The starting design is an 86-residue minibinder that lies with its first and third helices against its target, a HEPN domain-containing protein from the Asgard group.

Starting design: NRRFREIMQLMRLYLEDLDGGELDIAALKSTRSMARELLAEAEADGDDDQVWAVESILDALEFLLEQARAAAEAAGEDGDDDDDDQ

Target: MFDTEEYNRWMNEANNTFKSAIVDKENGFYNWCCFKCHQAAEFAIKALLYGLGSTPFGNSLTKMVNDLKNQKMNVSLILTSCKKLDLHYIPSRYPNAHPTGSPFEYHDEKIAGDALENAKKILDFVEENKK

The two are predicted to dock like this:
Amino acid sequence: MFDTEEYNRWMNEANNTFKSAIVDKENGFYNWCCFKCHQAAEFAIKALLYGLGSTPFGNSLTKMVNDLKNQKMNVSLILTSCKKLDLHYIPSRYPNAHPTGSPFEYHDEKIAGDALENAKKILDFVEENKK
Amino acid sequence: NRRFREIMQLMRLYLEDLDGGELDIAALKSTRSMARELLAEAEADGDDDQVWAVESILDALEFLLEQARAAAEAAGEDGDDDDDDQ
């Protein structure tokens, strides 16, 4: 029995967060774009898992998608996207704590665009696999 | 942490090369060894955020190694180099 109401709550948050990520990229906030792409994908995967009656923990997309494999889904379609977003997310959580004098700049327009593309793939996958 | 930044720079390069099939198995194994050392240190320090970060890197490296081995097999290469990193 699929919990459509719980799915919709999480998926609405996913869609809103994804729209906000687009705005951040348009304004040059590439680290925030990557952070929000990860959050949007997390909400979408959680929407599907909660709809299916699972209880996901944490915020690793790669770990959460393993629960979808147990539901007979072909997660190979989004596995690379999950791994990319998890990796882009890592520096967005840490390096912004070192703004002064840091020479390392992981996030740029290309990485932000990649994050949006991969987040979109995950959101589309979740919508296609909704019951 | 300088080693963490070096690993992230390498991971960015590996991900850019993923669709091109130009992944270097030896480089991936070397990066995996560095990440395993960082994981052990983060676990010893109780740094849950760092543990999460390095585990995510290790999961991605195992995936990249699988892709690199599959590409090598398709090209007719037959190596026995996947067990020397234990």

On binder helix 1, Phe4, Met8, Met11 and Leu15 cover a hydrophobic patch around the target's Leu87, Ile90 and Pro91, while Arg12 and Glu16 pair with target Asp108 and Lys110. Helix 3 contributes Asp49, Trp52 and Phe63, among others. All structures here are predictions, and every binding outcome is inferred from them without any measurement.

## Round 1

What do F4W, W52I and A53Y do together?

Result: The calculation disfavors them, and the starting design remains the working design. Originally, binder Phe4 and Trp52 both rest on target Ile90, with Trp52 also meeting Tyr89 and hydrogen bonding to Asn59. Binder Ala53 only grazes this surface. The variant cannot be placed reliably; redistributing bulk around Ile90 may spoil the fit.

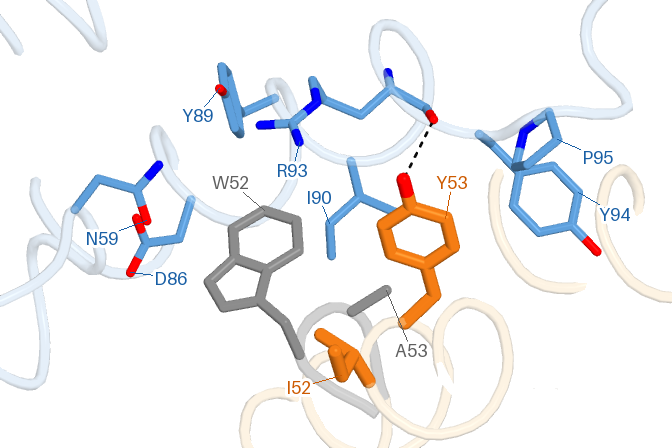
A53Y and W52I near target Asn59, Tyr89, Ile90 and Tyr94, with old side chains gray, new ones orange and target residues blue. These views use one predicted model apiece and draw its polar contacts as dashes; some don't hold up in repeat predictions, and the text doesn't count them.

## Round 2

How does the design fare with F4Y, R12L and A53M?

Result: The predicted effect is negative. Binder Arg12 forms a salt bridge with target Asp108 and a hydrogen bond to the Tyr106 backbone, neither of which a leucine side chain can make. The other substitutions alter residues beside target Ile90, and with the variant's position uncertain, any of the three could be responsible.

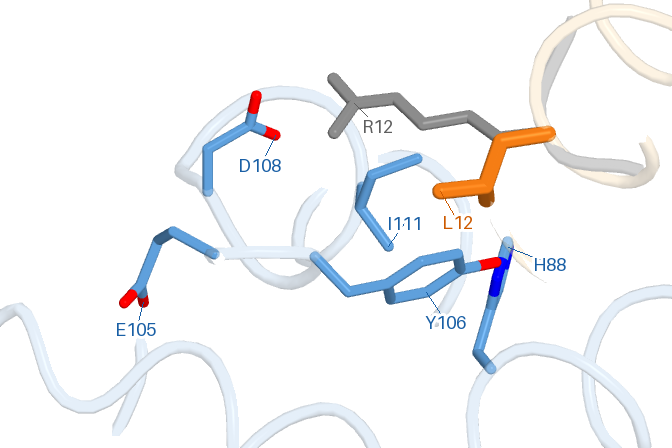
R12L, overlaid on the earlier design's pose, near target Tyr106, Asp108 and Ile111.

## Round 3

What happens with R12I and I57K?

Result: The pair is expected to hurt greatly, and no dependable binding arrangement emerges. Isoleucine lacks the charge and hydrogen bond donors of binder Arg12. Meanwhile, lysine puts a charge where binder Ile57 skims the nonpolar target residues Leu87 and Ile90. Either mismatch could be costly.

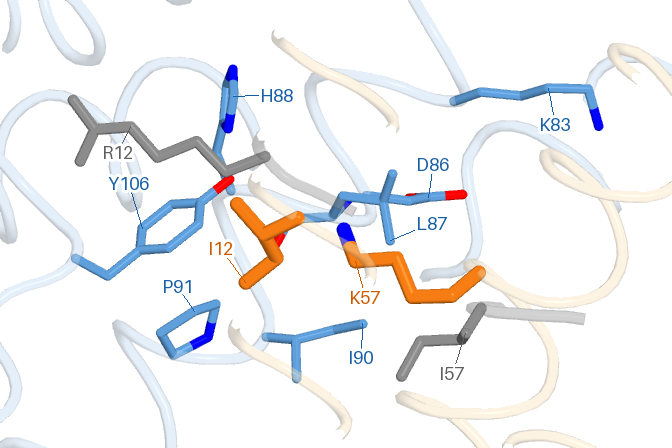
R12I and I57K, overlaid on the earlier design's pose, near target Leu87, Ile90 and Tyr106.

## Round 4

What comes of combining D49E, F63W and D81T?

Result: The combination is favored by the calculation and becomes the working design. On helix 3, Glu49 keeps the salt bridge to target Arg93. Binder Trp63 lies against target Thr80 and Lys83 as phenylalanine did, though without reaching Leu79; its broader ring may cover the lysine's hydrocarbon stem better. Elsewhere, binder Ser56 meets target Ile90 and binder Ala60 leaves target Leu87. Position 81, in a binder loop, has no lasting target contact either way.

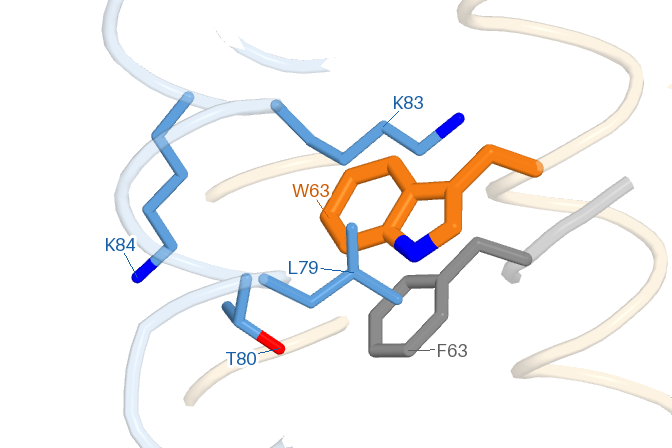
F63W beside target Leu79, Thr80, Lys83 and Lys84.

## Round 5

How does the working design respond to R12K and L61V?

Result: The pair is predicted to boost binding, and both substitutions carry forward. Binder Lys12 keeps arginine's contacts with target Tyr106, Asp108 and Ile111 and adds a hydrogen bond to the Glu105 backbone. Binder Gln9 gains one to the backbone of target Phe104, as binder Arg5 leaves that residue. Since position 61 makes no steady contact, lysine is the likelier contributor, though it is not tested alone.

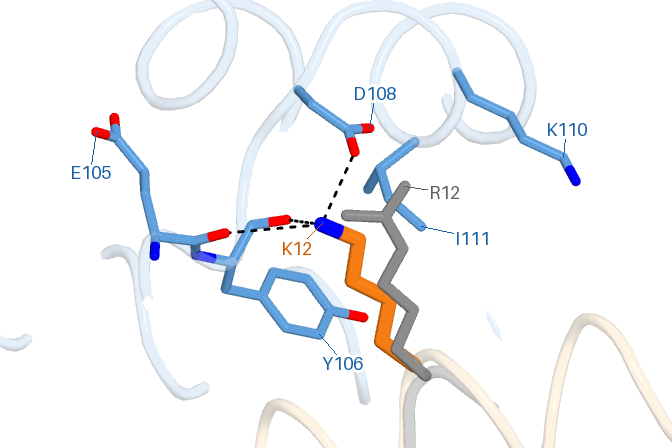
R12K among target Glu105, Tyr106, Asp108 and Ile111.

## Round 6

What is the effect of K12L with E16A?

Result: The calculation strongly disfavors them. Binder Lys12 and Glu16, a helical turn apart, bridge to target Asp108 and Lys110 respectively. Leucine and alanine can sustain neither pairing, and the variant finds no clear placement. These complementary charges probably help align helix 1.

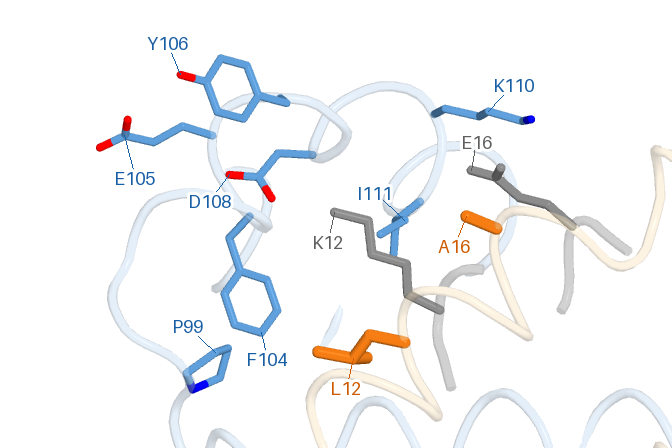
K12L and E16A near target Tyr106, Asp108 and Lys110.

## Round 7

Where do K12R and W63L lead?

Result: The predicted effect is strongly negative. Binder Arg12 retains the bridge to target Asp108 but loses the bond to the Glu105 backbone, and binder Gln9 loses its bond to target Phe104. Binder Leu63 still touches target Thr80 and Lys83, with less surface to offer than tryptophan. Both substitutions may contribute.

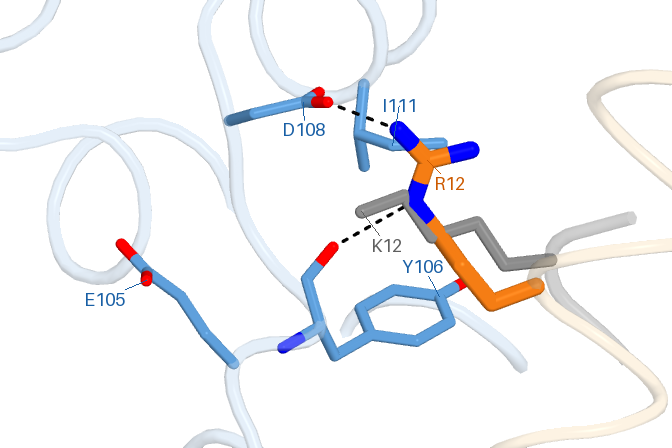
K12R beside target Glu105, Tyr106, Asp108 and Ile111.

## Round 8

What does M8R do on its own?

Result: It is predicted to diminish binding sharply. On helix 1, Met8 nestles among target Leu87, Pro91 and Tyr106. The arginine variant has no trustworthy placement, plausibly because its charged tip would have to shed water in largely nonpolar surroundings.

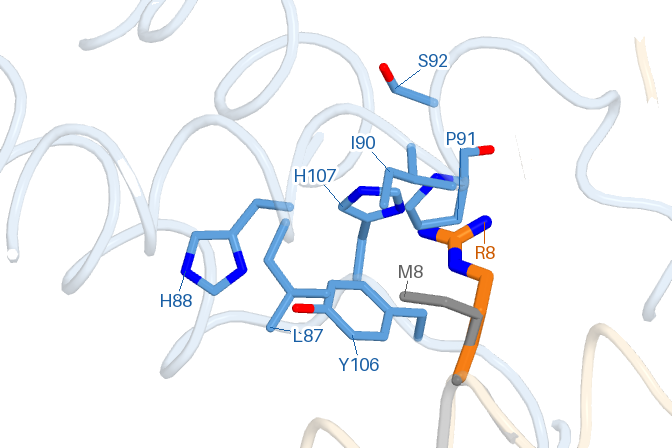
M8R, overlaid on the earlier design's pose, near target Leu87, Pro91 and Tyr106.

## Round 9

How do E6R, E16D and S56E play out?

Result: The predicted effect is about neutral, so the working design stands. Binder position 6 has no persistent contact before or after, and Asp16 preserves the bridge to target Lys110 despite being shorter. Binder Glu56 touches target Ile90 as serine did, but sits near the like charge of Asp86. Any repulsion seems small or offset.

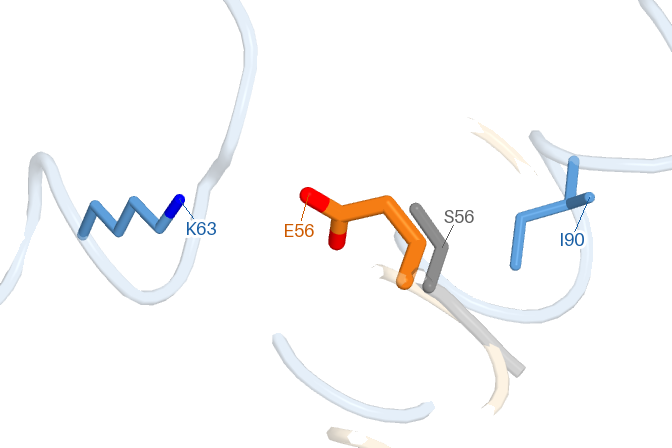
S56E near target Lys63 and Ile90.

## Round 10

What follows from R5Y?

Result: It is expected neither to help nor to hurt appreciably, and is not kept. Binder Arg5 lies against target Ala97 and His98, whereas tyrosine meets Pro99 and Tyr106. The binder shifts, gaining backbone hydrogen bonds from its Asn1 to target Asn96 and His98, while its Phe4, Met8 and Gln9 lose contacts. The gains and losses may cancel.

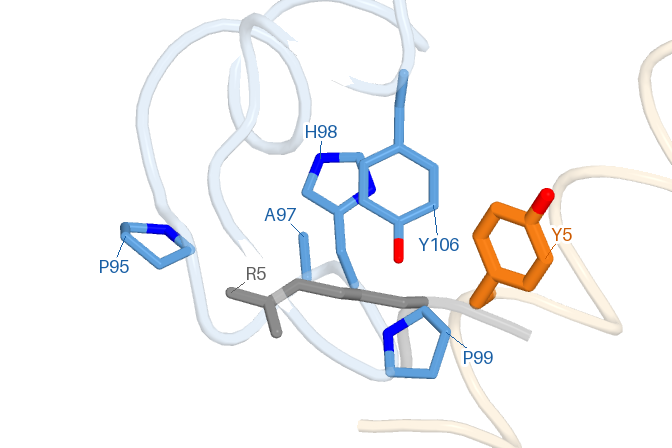
R5Y near target Ala97, His98, Pro99 and Tyr106.

## Round 11

What does the calculation make of K12F and Q50Y?

Result: The pair is disfavored. Binder Phe12 settles against target Leu87, His88 and Tyr106 but gives up lysine's hydrogen bonds and salt bridge, and binder Glu16 loses its bridge too. On helix 3, Tyr50 leans on target Tyr94 where glutamine made a hydrogen bond. The new packing apparently does not repay the lost polar interactions.

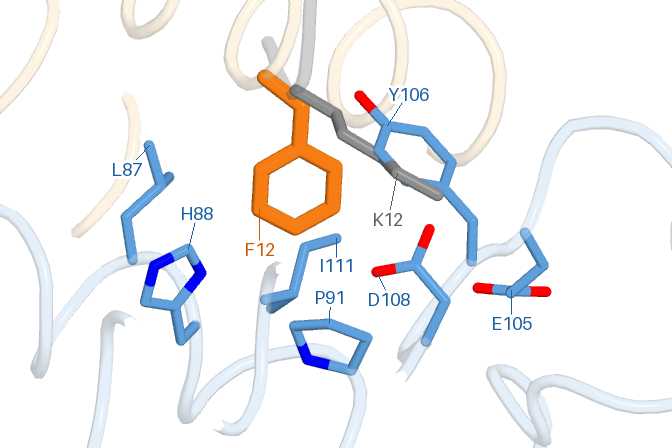
K12F among target Leu87, His88, Tyr106 and Asp108.

## Round 12

How do R5M and M11H affect the design?

Result: They are expected to hurt considerably, and the variant's position is unresolved. In the working design, Arg5 meets target Ala97 and His98, and Met11 rests on target Leu87. Histidine, more polar and less flexible than methionine, may suit that leucine poorly, although its effect cannot be separated from that of R5M.

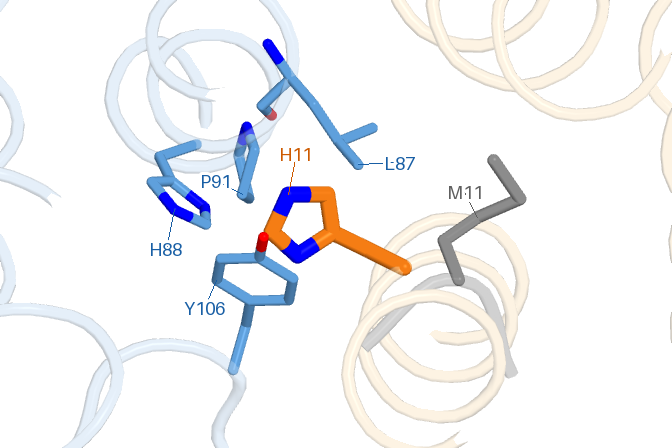
M11H, overlaid on the earlier design's pose, near target Leu87, His88, Pro91 and Tyr106.

## Round 13

What happens with F4Y alone?

Result: It is heavily disfavored by the calculation. Binder Phe4 sits against target Ile90 and Tyr94, and adding just a hydroxyl leaves the complex without a reliable arrangement. There may be too little room for that group, or no hydrogen bond partner to compensate for burying it.

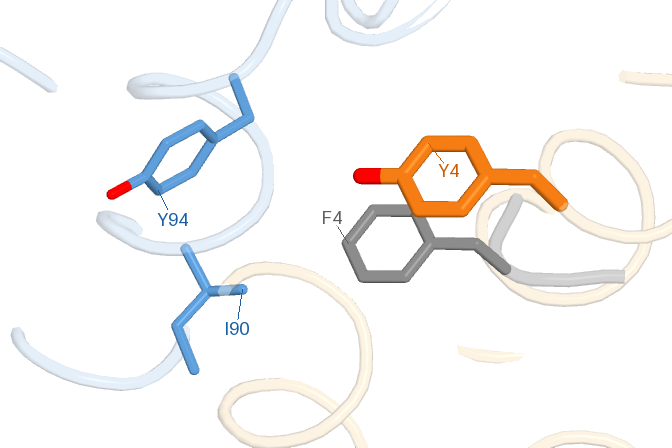
F4Y beside target Ile90 and Tyr94.

## Round 14

What does the reversion W63F do?

Result: Predicted binding diminishes greatly. Binder Phe63 touches target Thr80 and Lys83 just as tryptophan does. Elsewhere, binder Met8 gains contact with target Ile90 and binder Gln9 loses its hydrogen bond. These contacts hardly explain so large an effect, but the single substitution shows that the calculation prefers tryptophan, perhaps for its larger face.

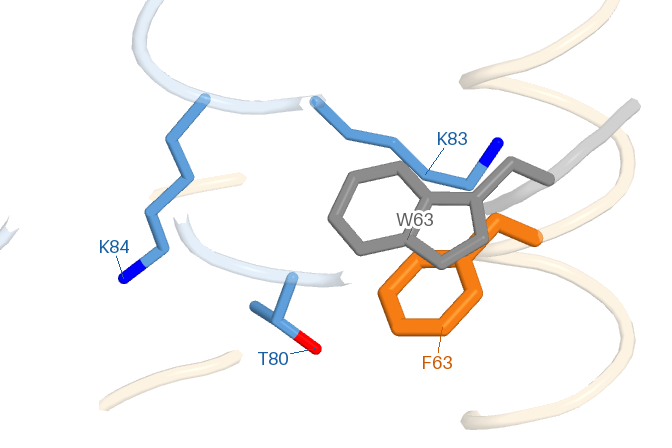
W63F against target Thr80, Lys83 and Lys84.

## Round 15

And what of W63K?

Result: The predicted effect is large and negative, with no well-defined placement. Lysine replaces the broad ring lying on target Thr80 and Lys83 with a slender, positively charged chain. Lost surface would fit the leucine and phenylalanine results, and repulsion from target Lys83 and Lys84 may add to the cost.

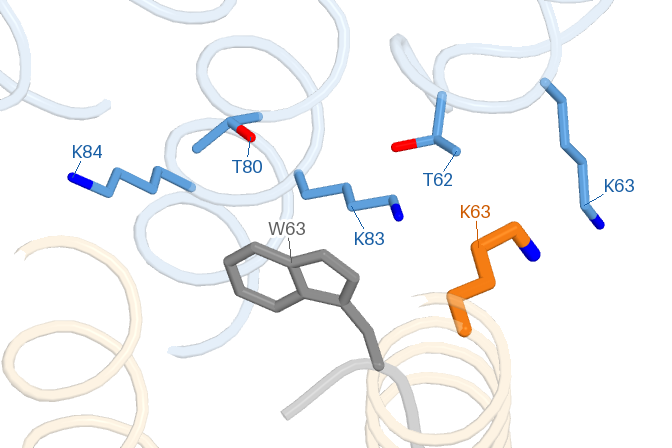
W63K near target Thr80, Lys83 and Lys84.

## Round 16

How does Q67E fare?

Result: It is expected to help and joins the working design. Neither glutamine nor glutamate at this helix 3 position holds a contact with the target. Binder Met8, Gln9 and Trp63 even lose their contacts with target Leu87, Phe104 and Thr80 respectively, so the contacts do not explain the gain. Longer-range attraction to target lysines is one possibility.

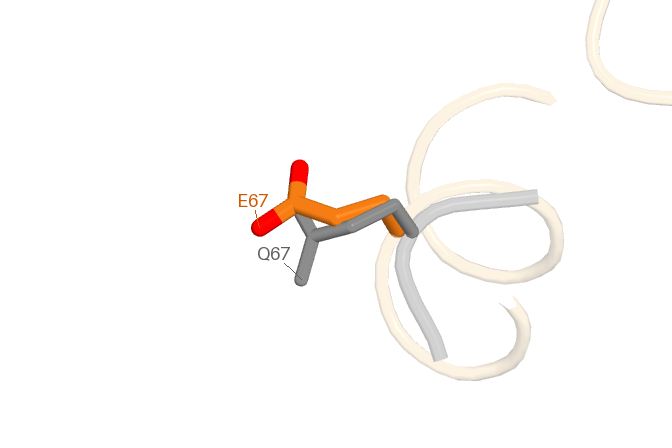
Q67E, with no target residue close enough to be drawn.

## The final design

The best design overall carries R12K, D49E, L61V, F63W, Q67E and D81T. The calculation strongly favors it over the start and predicts its interface with confidence.

Final sequence: NRRFREIMQLMKLYLEDLDGGELDIAALKSTRSMARELLAEAEADGDDEQVWAVESILDAVEWLLEEARAAAEAAGEDGDTDDDDQ

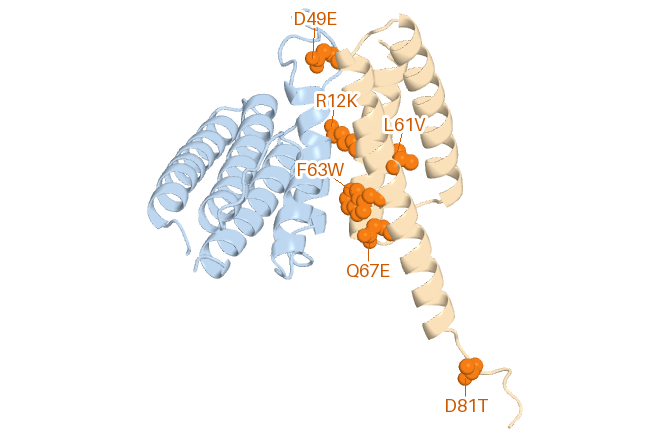
The whole final complex, with the target pale blue, the binder pale orange and side chains that differ from the start as orange spheres.

What does this target want from a binder?

On helix 1, the predictions favor a nonpolar face: Phe4 on target Ile90, Met8 on Pro91 and Tyr106, and binder Met11 and Leu15 on target Leu87. Beside it they favor complementary charges. Binder Lys12 reaches target Asp108 and the backbone of Glu105 and Tyr106, while an acid at binder position 16 pairs with target Lys110.

On helix 3, they favor tryptophan at 63 against target Lys83, and glutamate at 67 despite its lack of a direct partner. The best model also keeps an acid at binder position 49 for target Arg93, and gathers binder Trp52, Ser56 and Ile57 around target Ile90.

The clearest things to avoid in the binder, by these predictions, are tyrosine at 4, arginine at 8, and phenylalanine or lysine at 63, each strongly disfavored alone. Nonpolar residues at 12 also fare poorly, though always alongside other substitutions, so a positively charged hydrogen bond donor is the better-supported choice there.